# Editing a helical minibinder against DNA phosphorothioation-associated protein 4

A binder that covers a mixed surface must bury nonpolar side chains without depriving nearby charges of water or a partner. DNA phosphorothioation-associated protein 4, from Alteromonadales, posed this problem at a largely helical site where aromatic and aliphatic residues lay among glutamates and lysines. All structures and binding effects described here were computed, not measured.

Target sequence, possibly a single domain: MNLLKKRINSFRPKFLQSFEPIISRYAQYGGGSKEDKFNRGKAFANVYEFYIYAFFIGLAKNKSLELTSEDTAKDFWEIENWKPADLTEQLIICAIAESDFDMNAVESMDKDSLYKESTKVLSTIEKFANGGFMYIKQKVEESEEAAEDELLFVNLLEED

Starting minibinder, 91 residues: MLSERLIEFIKDNRDDKDRLDLFQLQVAAFSLIKNGTPEQLEAAAKLLEAKIASLREDADDDDDDDVVEELIEEVEEFVEDLRDEIEEMRR

A model of the two together, with the target as the first chain:
């Protein structure tokens, strides 16, 4: 478990470049960068907070989007740098569970096998986060009134 | 210890979306409300309370669901903390 968690925490999850406009609209770049004092009103103080939210929206709404080698995608910070650690632990737990990872086999895996299995977890993180961004993008594009609502991200927690 | 229990709970309940939604929505709400206004936090608390009530209505007929009750209790504690935060912000 500890070696697997350490490996997953070193990943830099990706998002499609096409989602960058909604990410920049609702999250502050750079986590406290030079624009921090002017962007306090954004729903997410950091991109990784929005990424975590999008991942769980993807799970809750059953929306996933597989990334392919032909997609233009961007990465950002390693998961180990996301805060707080309990949010990232919850994300990792859900990703492991959704990836059909065999928890009984972990202790018998060598490092190469563990690395291969851990990339399945990364792919699961990415597909649900990007599925969540896809869902959010659709909601924002359907209604500018909804997109401007300060309760947008609370309203999205409701069932469809 | 807790991670392994949660992983098995999620795997065992993949077809029971209502139980998984409470957990997933709690974590999503947590990621959102780090910067929330009192109005946003209140709206999130009300949503989680409504979901808890719905799950309890369904679970009253289920004798074997100790893990769901543990999850509900954890989310209730989170909601209590959320409402304490709202009260502090409004003082």
């Amino acid at each position: 478990m500890n070696l697997l968690k350490k490996r997953i925490n070193s990943f830099r999850p990706k998002f499609l470049q096409s989602f960058e406009p909604i990410i920049s609209r609702y999250a502050q770049y750079g986590g406290g960068s030079k624009e921090d004092k002017f962007n306090r009103g954004k729903a997410f103080a950091n991109v990784y907070e929005f990424y975590i939210y999008a991942f769980f929206i993807g799970l809750a709404k059953n929306k996933s989007l597989e990334l392919t080698s032909e997609d233009t995608a961007k990465d950002f910070w390693e998961i180990e740098n996301w805060k707080p650690a309990d949010l990232t632990e919850q994300l990792i737990i859900c990703a492991i569970a959704e990836s059909d990872f065999d928890m009984n086999a972990v202790e018998s895996m060598d490092k190469d096998s563990l690395y291969k299995e851990s990339t399945k977890v990364l792919s699961t993180i990415e597909k649900f986060a990007n599925g969540g961004f896809m869902y959010i993008k659709q909601k924002v594009e359907e209604s500018e009134e909804a997109a401007e609502d300060e309760l947008l991200f609370v309203n999205l927690l409701e069932e469809d | 210890m807790l991670s392994e229990r949660l992983i098995e709970f999620i795997k065992d309940n993949r077809d029971d979306k209502d139980r998984l939604d409470l957990f997933q929505l709690q974590v999503a709400a947590f990621s959102l409300i780090k910067n929330g206004t009192p109005e946003q936090l209140e709206a999130a608390a009300k949503l989680l309370e409504a979901k808890i009530a719905s799950l309890r209505e369904d679970a009253d007929d289920d004798d074997d669901d100790d893990v769901v009750e543990e999850l509900i209790e954890e989310v209730e504690e989170f909601v209590e903390d959320l409402r304490d935060e709202i009260e502090e912000m409004r003082r």

Each variant was made from the best design so far and compared with it. Edited residues belong to the binder, and the partners named for them belong to the target.

## E4L, K11A and L47A

Binder Glu4 grazed target Met1, Lys11 touched Ala97 and hydrogen-bonded to the Phe101 backbone, and Leu47 lay against Leu157 and Glu158. Here the edits sharply lowered predicted binding, and the starting design was kept. The variant could not be placed reliably on the target. Shortening two contacting side chains may have removed too much support.

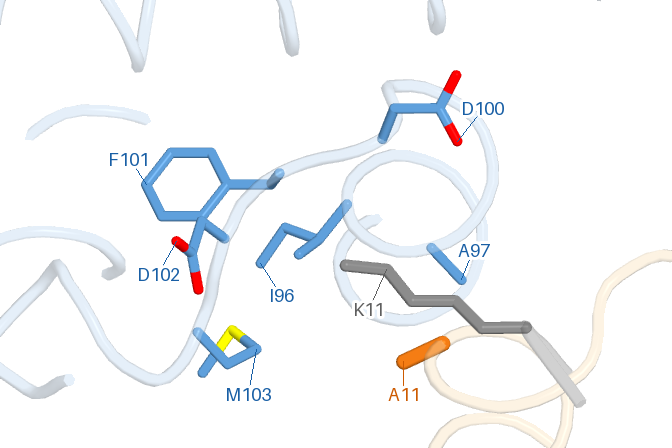
K11A is overlaid on the earlier pose near target Ala97 and Phe101, with the old side chain gray, the new one orange and target residues blue. Only one of the repeated predictions is pictured each time, with dashes for its possible hydrogen bonds; some don't hold up in repeat predictions, and the text doesn't count them.

## I7T and Q40R

Binder Ile7 nestled among target Ile93, Ile96, Ala97 and Met103, while Gln40 touched Leu151 and hydrogen-bonded to the Glu150 backbone. With these edits in place, the binder was predicted to underperform the starting design badly, and both were dropped. No dependable pose emerged. A small, polar threonine probably suited the greasy patch poorly, although Q40R could also have been responsible.

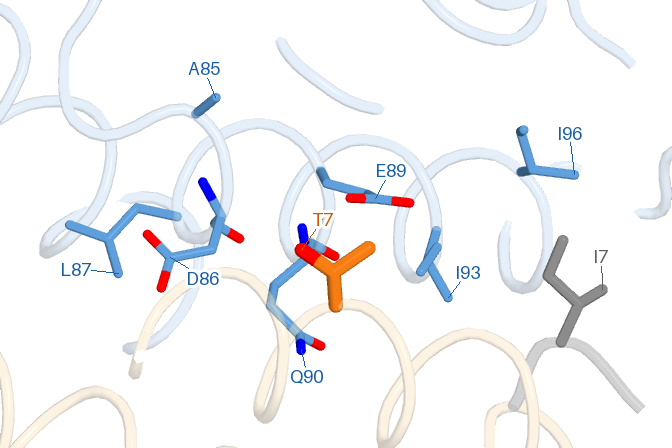
I7T is overlaid on the earlier pose near target Ile93 and Ile96.

## L6R, F30Y and K34R

Binder Leu6 touched target Ile93, and Phe30 touched Leu87. Lys34 formed a salt bridge with Glu49 and a hydrogen bond to the Lys83 backbone. In this variant, predicted recognition of the target was better, and it became the best design so far.

Arg6 kept the Ile93 contact and added a hydrogen bond to Gln90, Tyr30 reached Pro84 as well as Leu87, and Arg34 retained the salt bridge. Side chains combining a nonpolar body with a polar tip may have suited these mixed surroundings.

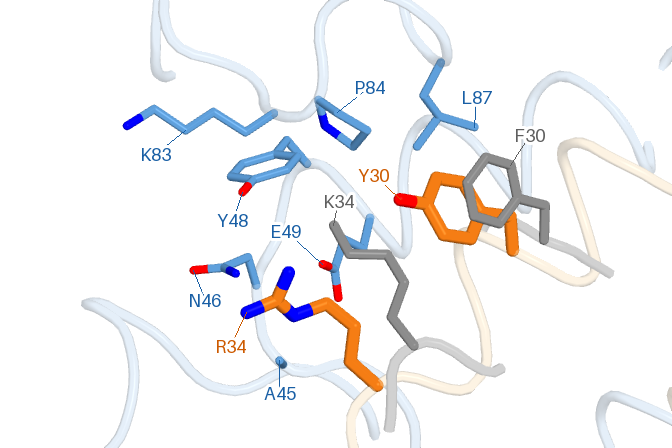
K34R and F30Y are shown with target Glu49, Lys83, Pro84 and Leu87.

## R14M, A28Y and Y30R

Binder Arg14 hydrogen-bonded to the backbone of target Ala97, Ala28 touched Tyr53, and Tyr30 covered Pro84 and Leu87. The triple mutant showed diminished binding in the prediction and was set aside.

Met14 met Leu59, Cys94 and Glu98; Tyr28 reached Phe44, Tyr53, Phe153 and Val154; and Arg30 added a salt bridge to Asp86. These richer contacts did not explain the decline, although burying the tyrosine hydroxyl may have carried a cost.

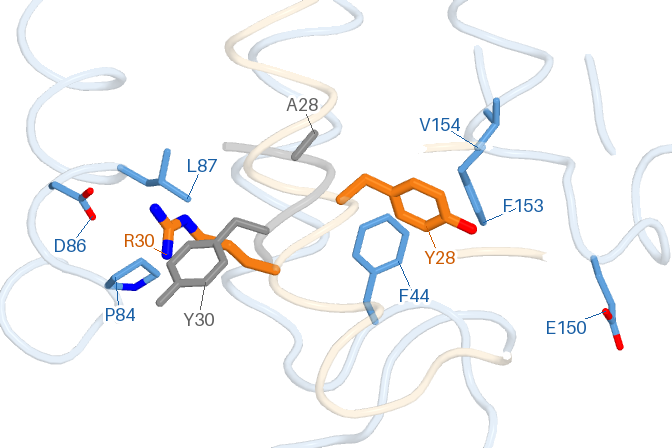
A28Y and Y30R are shown near target Phe44, Asp86 and Phe153, with the old binder overlaid on the new pose.

## R6L, S31P and Q40K

Binder Arg6 engaged target Gln90 and Ile93, Ser31 touched Ile52, and Gln40 held the Glu150 backbone. Computed binding strength seemed far lower than for the best design so far, and the edits were discarded.

Leu6 only brushed Ile93, and Lys40 stayed against Glu150 and Leu151 without the hydrogen bond. Pro31 touched Phe44, but proline lacks a backbone NH and may have strained the second helix.

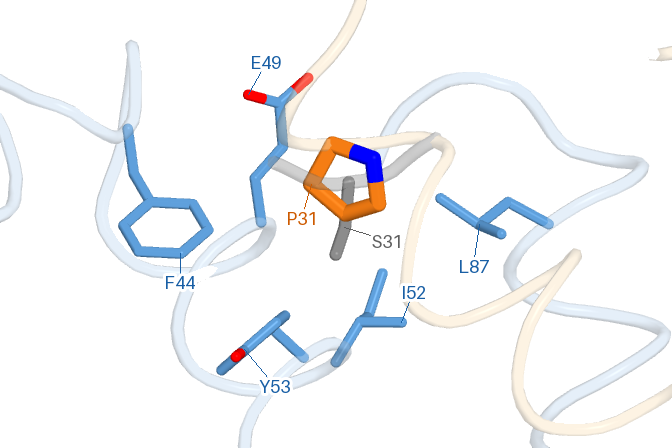
S31P is shown with target Phe44, Glu49 and Ile52.

## R6D, A28L and Q40N

Binder Arg6 was bonded to target Gln90, Ala28 rested on Tyr53, and Gln40 was bonded to the Glu150 backbone. In this binder, the edits greatly reduced predicted binding and were not kept. No trustworthy complex was obtained. Aspartate and asparagine may have been too short to preserve the two hydrogen bonds, and the effect of Leu28 could not be separated from theirs.

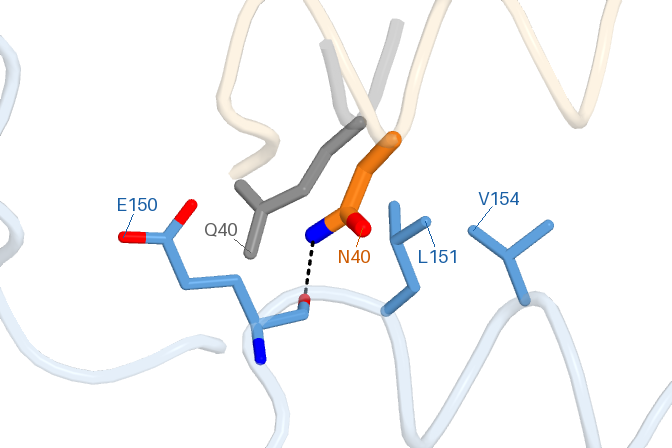
Q40N is shown with target Glu150, Leu151 and Val154.

## Q24A and A28L

Binder Gln24 lay against target Phe56, Leu59 and Ala60, and Ala28, one turn along, touched Tyr53. Here the pair raised predicted binding greatly, giving a new best design so far.

Leu28 reached into the cluster of Phe44, Tyr53, Phe153 and Val154, while Ala24 sat against Tyr53 and Leu157. Leucine probably filled the hydrophobic space without burying a polar group, and alanine may have let the helix settle closer. Neither edit was tested alone, but the preceding failure evidently depended on the edits accompanying A28L.

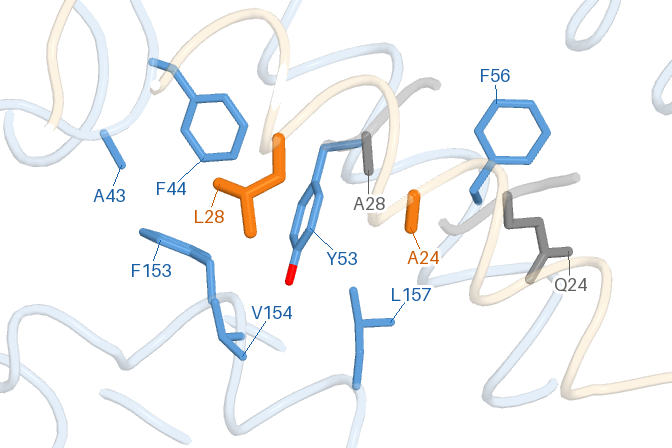
A28L and Q24A are shown near target Phe44, Tyr53, Phe153 and Leu157, with the old binder overlaid on the new pose.

## R14P, L20H and V27I

Binder Arg14, in a loop, now formed a salt bridge with target Glu98. Leu20 touched Leu59 and Ala60, and Val27 touched Glu49, Ile52 and Tyr53. With these edits in place, the binder was predicted to outperform the best design so far and replaced it.

Ile27 extended its contacts to Leu87, His20 kept the leucine's partners, and Pro14 only skimmed Glu98. Fuller packing or a stiffer loop may have outweighed the lost salt bridge.

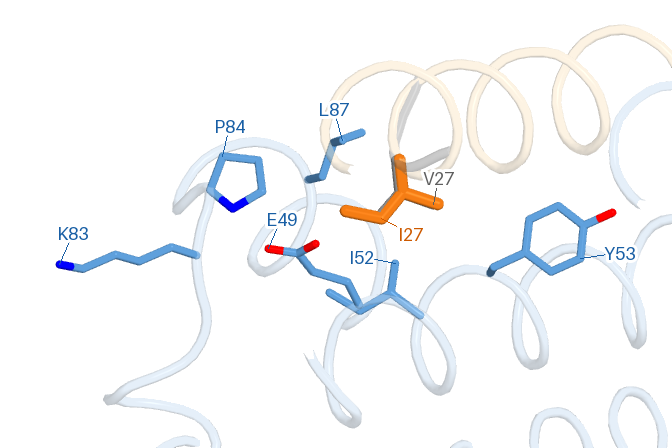
V27I is shown with target Glu49, Ile52, Tyr53 and Leu87.

## S3N, I10F and D18N

Binder Ser3 grazed target Glu89 and Ile93, Ile10 touched Ala97, and Asp18 had no stable partner. Predicted recognition was intact but no better, so the edits were left behind. Phe10 exchanged Ala97 for Ile93 and Cys94, apparently an even trade, while neither asparagine made new contacts.

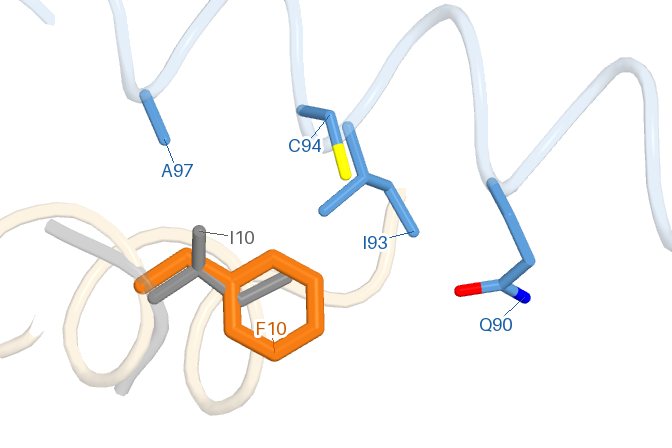
I10F is shown with target Ile93, Cys94 and Ala97.

## P14Q and L47Y

Binder Pro14 lay just within reach of target Glu98, and Leu47 rested on Leu157 and Glu158. The double mutant showed greatly diminished binding in the model and was rejected. Gln14 hydrogen-bonded to Glu98 and Tyr47 kept the same partners, but the pose shifted. The larger ring or a looser loop may have displaced the binder.

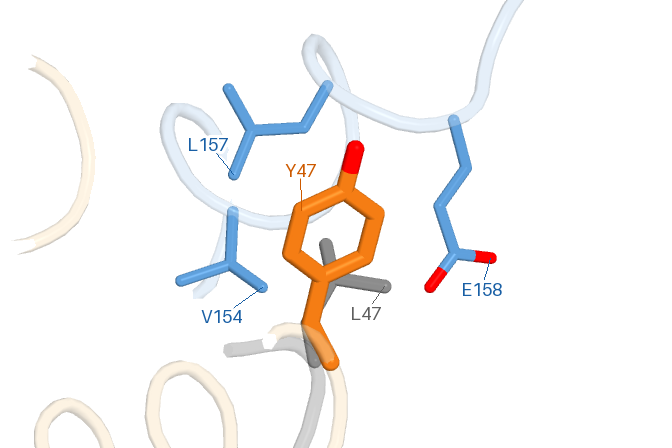
L47Y is shown with target Val154, Leu157 and Glu158.

## E4I, D21A and Q26M

Binder Glu4, Asp21 and Gln26 touched target Met1, Leu157 and Leu87, respectively. Computed binding strength seemed level with the best design so far, which was retained. Ile4 and Met26 kept their partners, whereas Ala21 only brushed Ala60 and Leu157. Greater hydrophobicity here appeared to offer little.

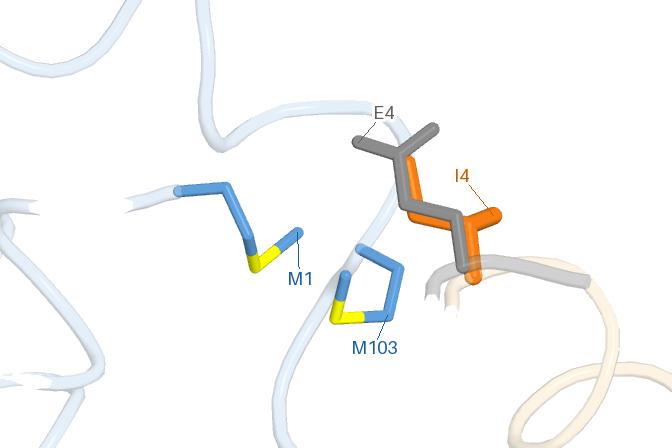
E4I is shown with target Met1 and Met103.

## M1S and S54N

Binder Met1 grazed target Asn2, Lys5 and Glu89, and Ser54 made no lasting contact. In this binder, the edits did not appreciably alter predicted binding and were not adopted. Neither new residue held the target. Binder Leu2 lost contacts while Ser3 gained hydrogen bonds to Lys5 and Glu89, suggesting an adaptable terminus.

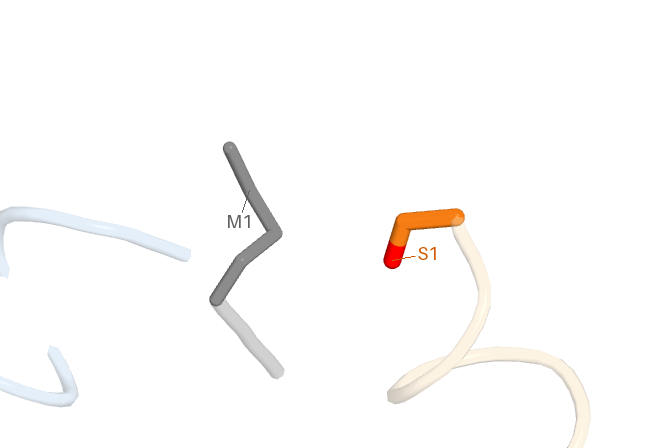
M1S is shown with the old binder overlaid on the new pose and no target residue near enough to draw.

## P14R and A44L

Binder Pro14 and Ala44 made only glancing contact with target Glu98 and Val154, respectively. Here the edits lowered predicted binding steeply and were dropped.

Arg14 and Leu44 pressed on those same partners, but binder Ser31 and Asn35 lost hydrogen bonds to the Ala45 backbone and Gln28. Because arginine had been tolerated at position 14 earlier, crowding by Leu44 seemed the likelier cause.

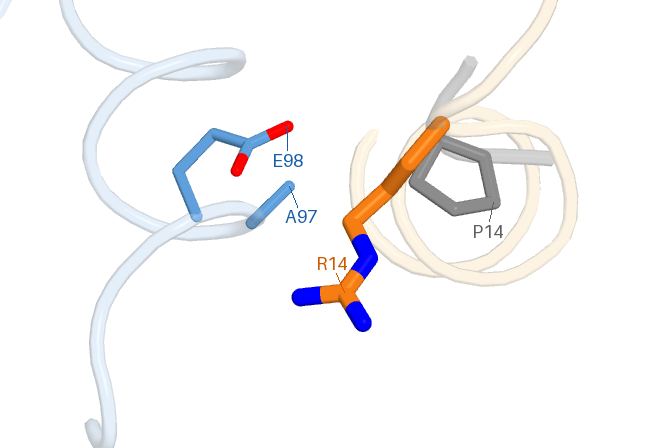
P14R is shown with target Ala97 and Glu98.

## P14A, L28P and Q40Y

Binder Pro14 skimmed target Glu98, Leu28 occupied the aromatic cluster, and Gln40 bonded to the Glu150 backbone. With these edits in place, the binder was predicted to fall far below the best design so far, which stood.

Ala14 remained marginal, Pro28 touched only Tyr53 and Leu157, and Tyr40 gained Val154 but lost the hydrogen bond. Proline probably both underfilled the cluster and disturbed the helix.

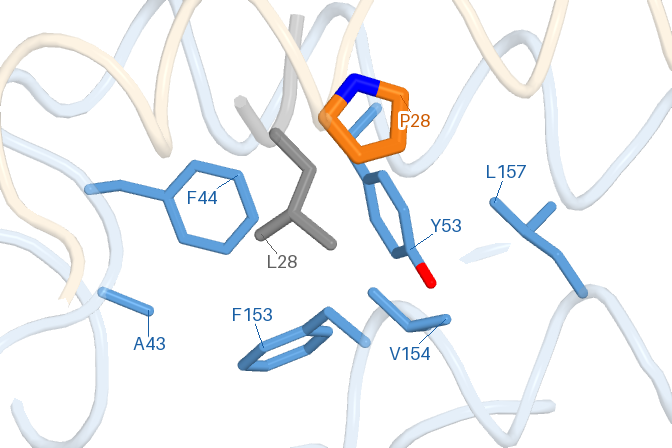
L28P is shown with target Phe44, Tyr53, Phe153 and Leu157.

## A24L, R34A and A44F

Binder Ala24 touched target Tyr53 and Leu157, Arg34 paired with Glu49, and Ala44 grazed Val154. Predicted recognition was much poorer, and the variant was discarded.

Leu24 turned to Phe56 and Ala60, Ala34 lost the salt bridge, and Phe44 of the binder met Val154 and Leu157. Leaving Glu49 without its counter-charge or enlarging either alanine could have caused the loss.

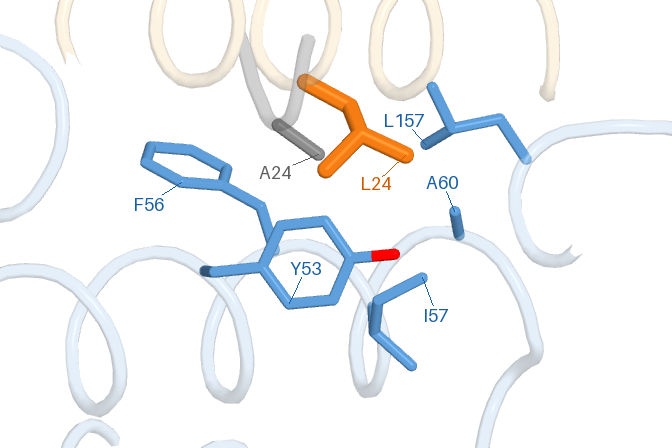
A24L is shown with target Tyr53, Phe56, Ala60 and Leu157.

## K11R, I27L and L71I

Binder Lys11 touched target Ala97; Ile27 contacted Glu49, Ile52, Tyr53 and Leu87; and Leu71 grazed Gln90. The triple mutant preserved predicted binding without improving it and was not carried forward.

Arg11 hydrogen-bonded to the backbones of Ile96, Ala97, Ser99 and Phe101, Leu27 added Phe44, and Ile71 lost contact. The new hydrogen bonds may merely have replaced bonds to water.

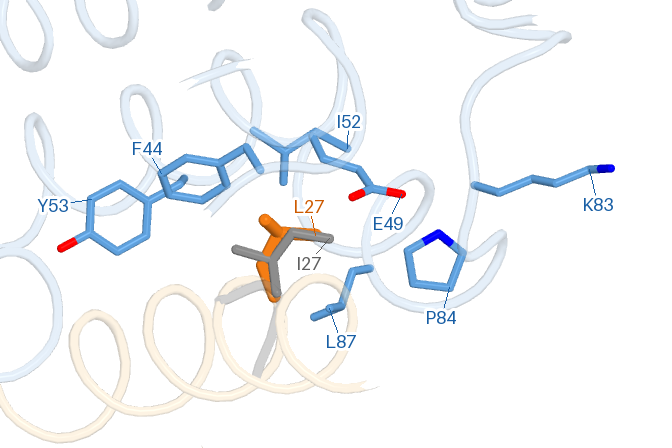
I27L is shown with target Phe44, Glu49, Ile52, Tyr53 and Leu87.

## The final design

The best design overall carried L6R, R14P, L20H, Q24A, V27I, A28L, F30Y and K34R. It was predicted to bind far better than the start, through a confidently modelled interface.

Final sequence: MLSERRIEFIKDNPDDKDRHDLFALQILAYSLIRNGTPEQLEAAAKLLEAKIASLREDADDDDDDDVVEELIEEVEEFVEDLRDEIEEMRR

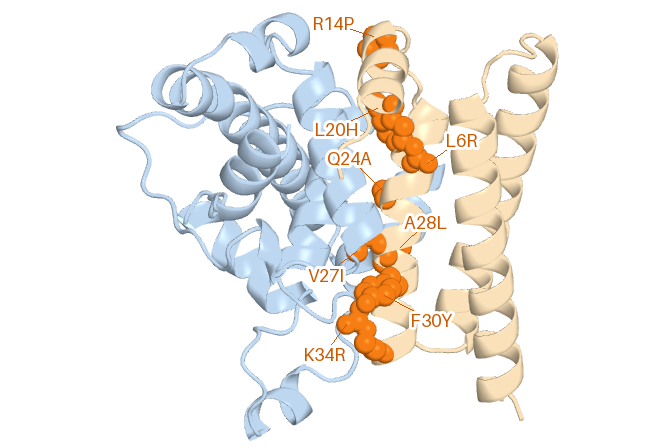
The whole final complex is shown with the target pale blue, the binder pale orange and side chains differing from the start as orange spheres.

## What this target wants from a binder

Because edits came in groups, preferences at single positions remained inferences. The predictions favored an interface centred on the binder's second helix, with leucine at 28 in the cluster around target Phe44 and Phe153, alanine at 24, and isoleucine or leucine at 27. Nearby, they favored tyrosine at 30 over target Pro84 and a positive charge at 34 facing target Glu49.

On the flanks, they favored binder Arg6 beside target Gln90, Ile7 on the patch around target Ile93, and Pro14 in the loop. Every variant replacing binder Gln40 or Leu47 was predicted to bind far worse, whereas positions 1, 3, 4, 10, 18, 21 and 26 accepted the changes tried. The predictions argued against proline within the second helix, bulk at 24 or 44, and loss of the backbone hydrogen bond made by Gln40.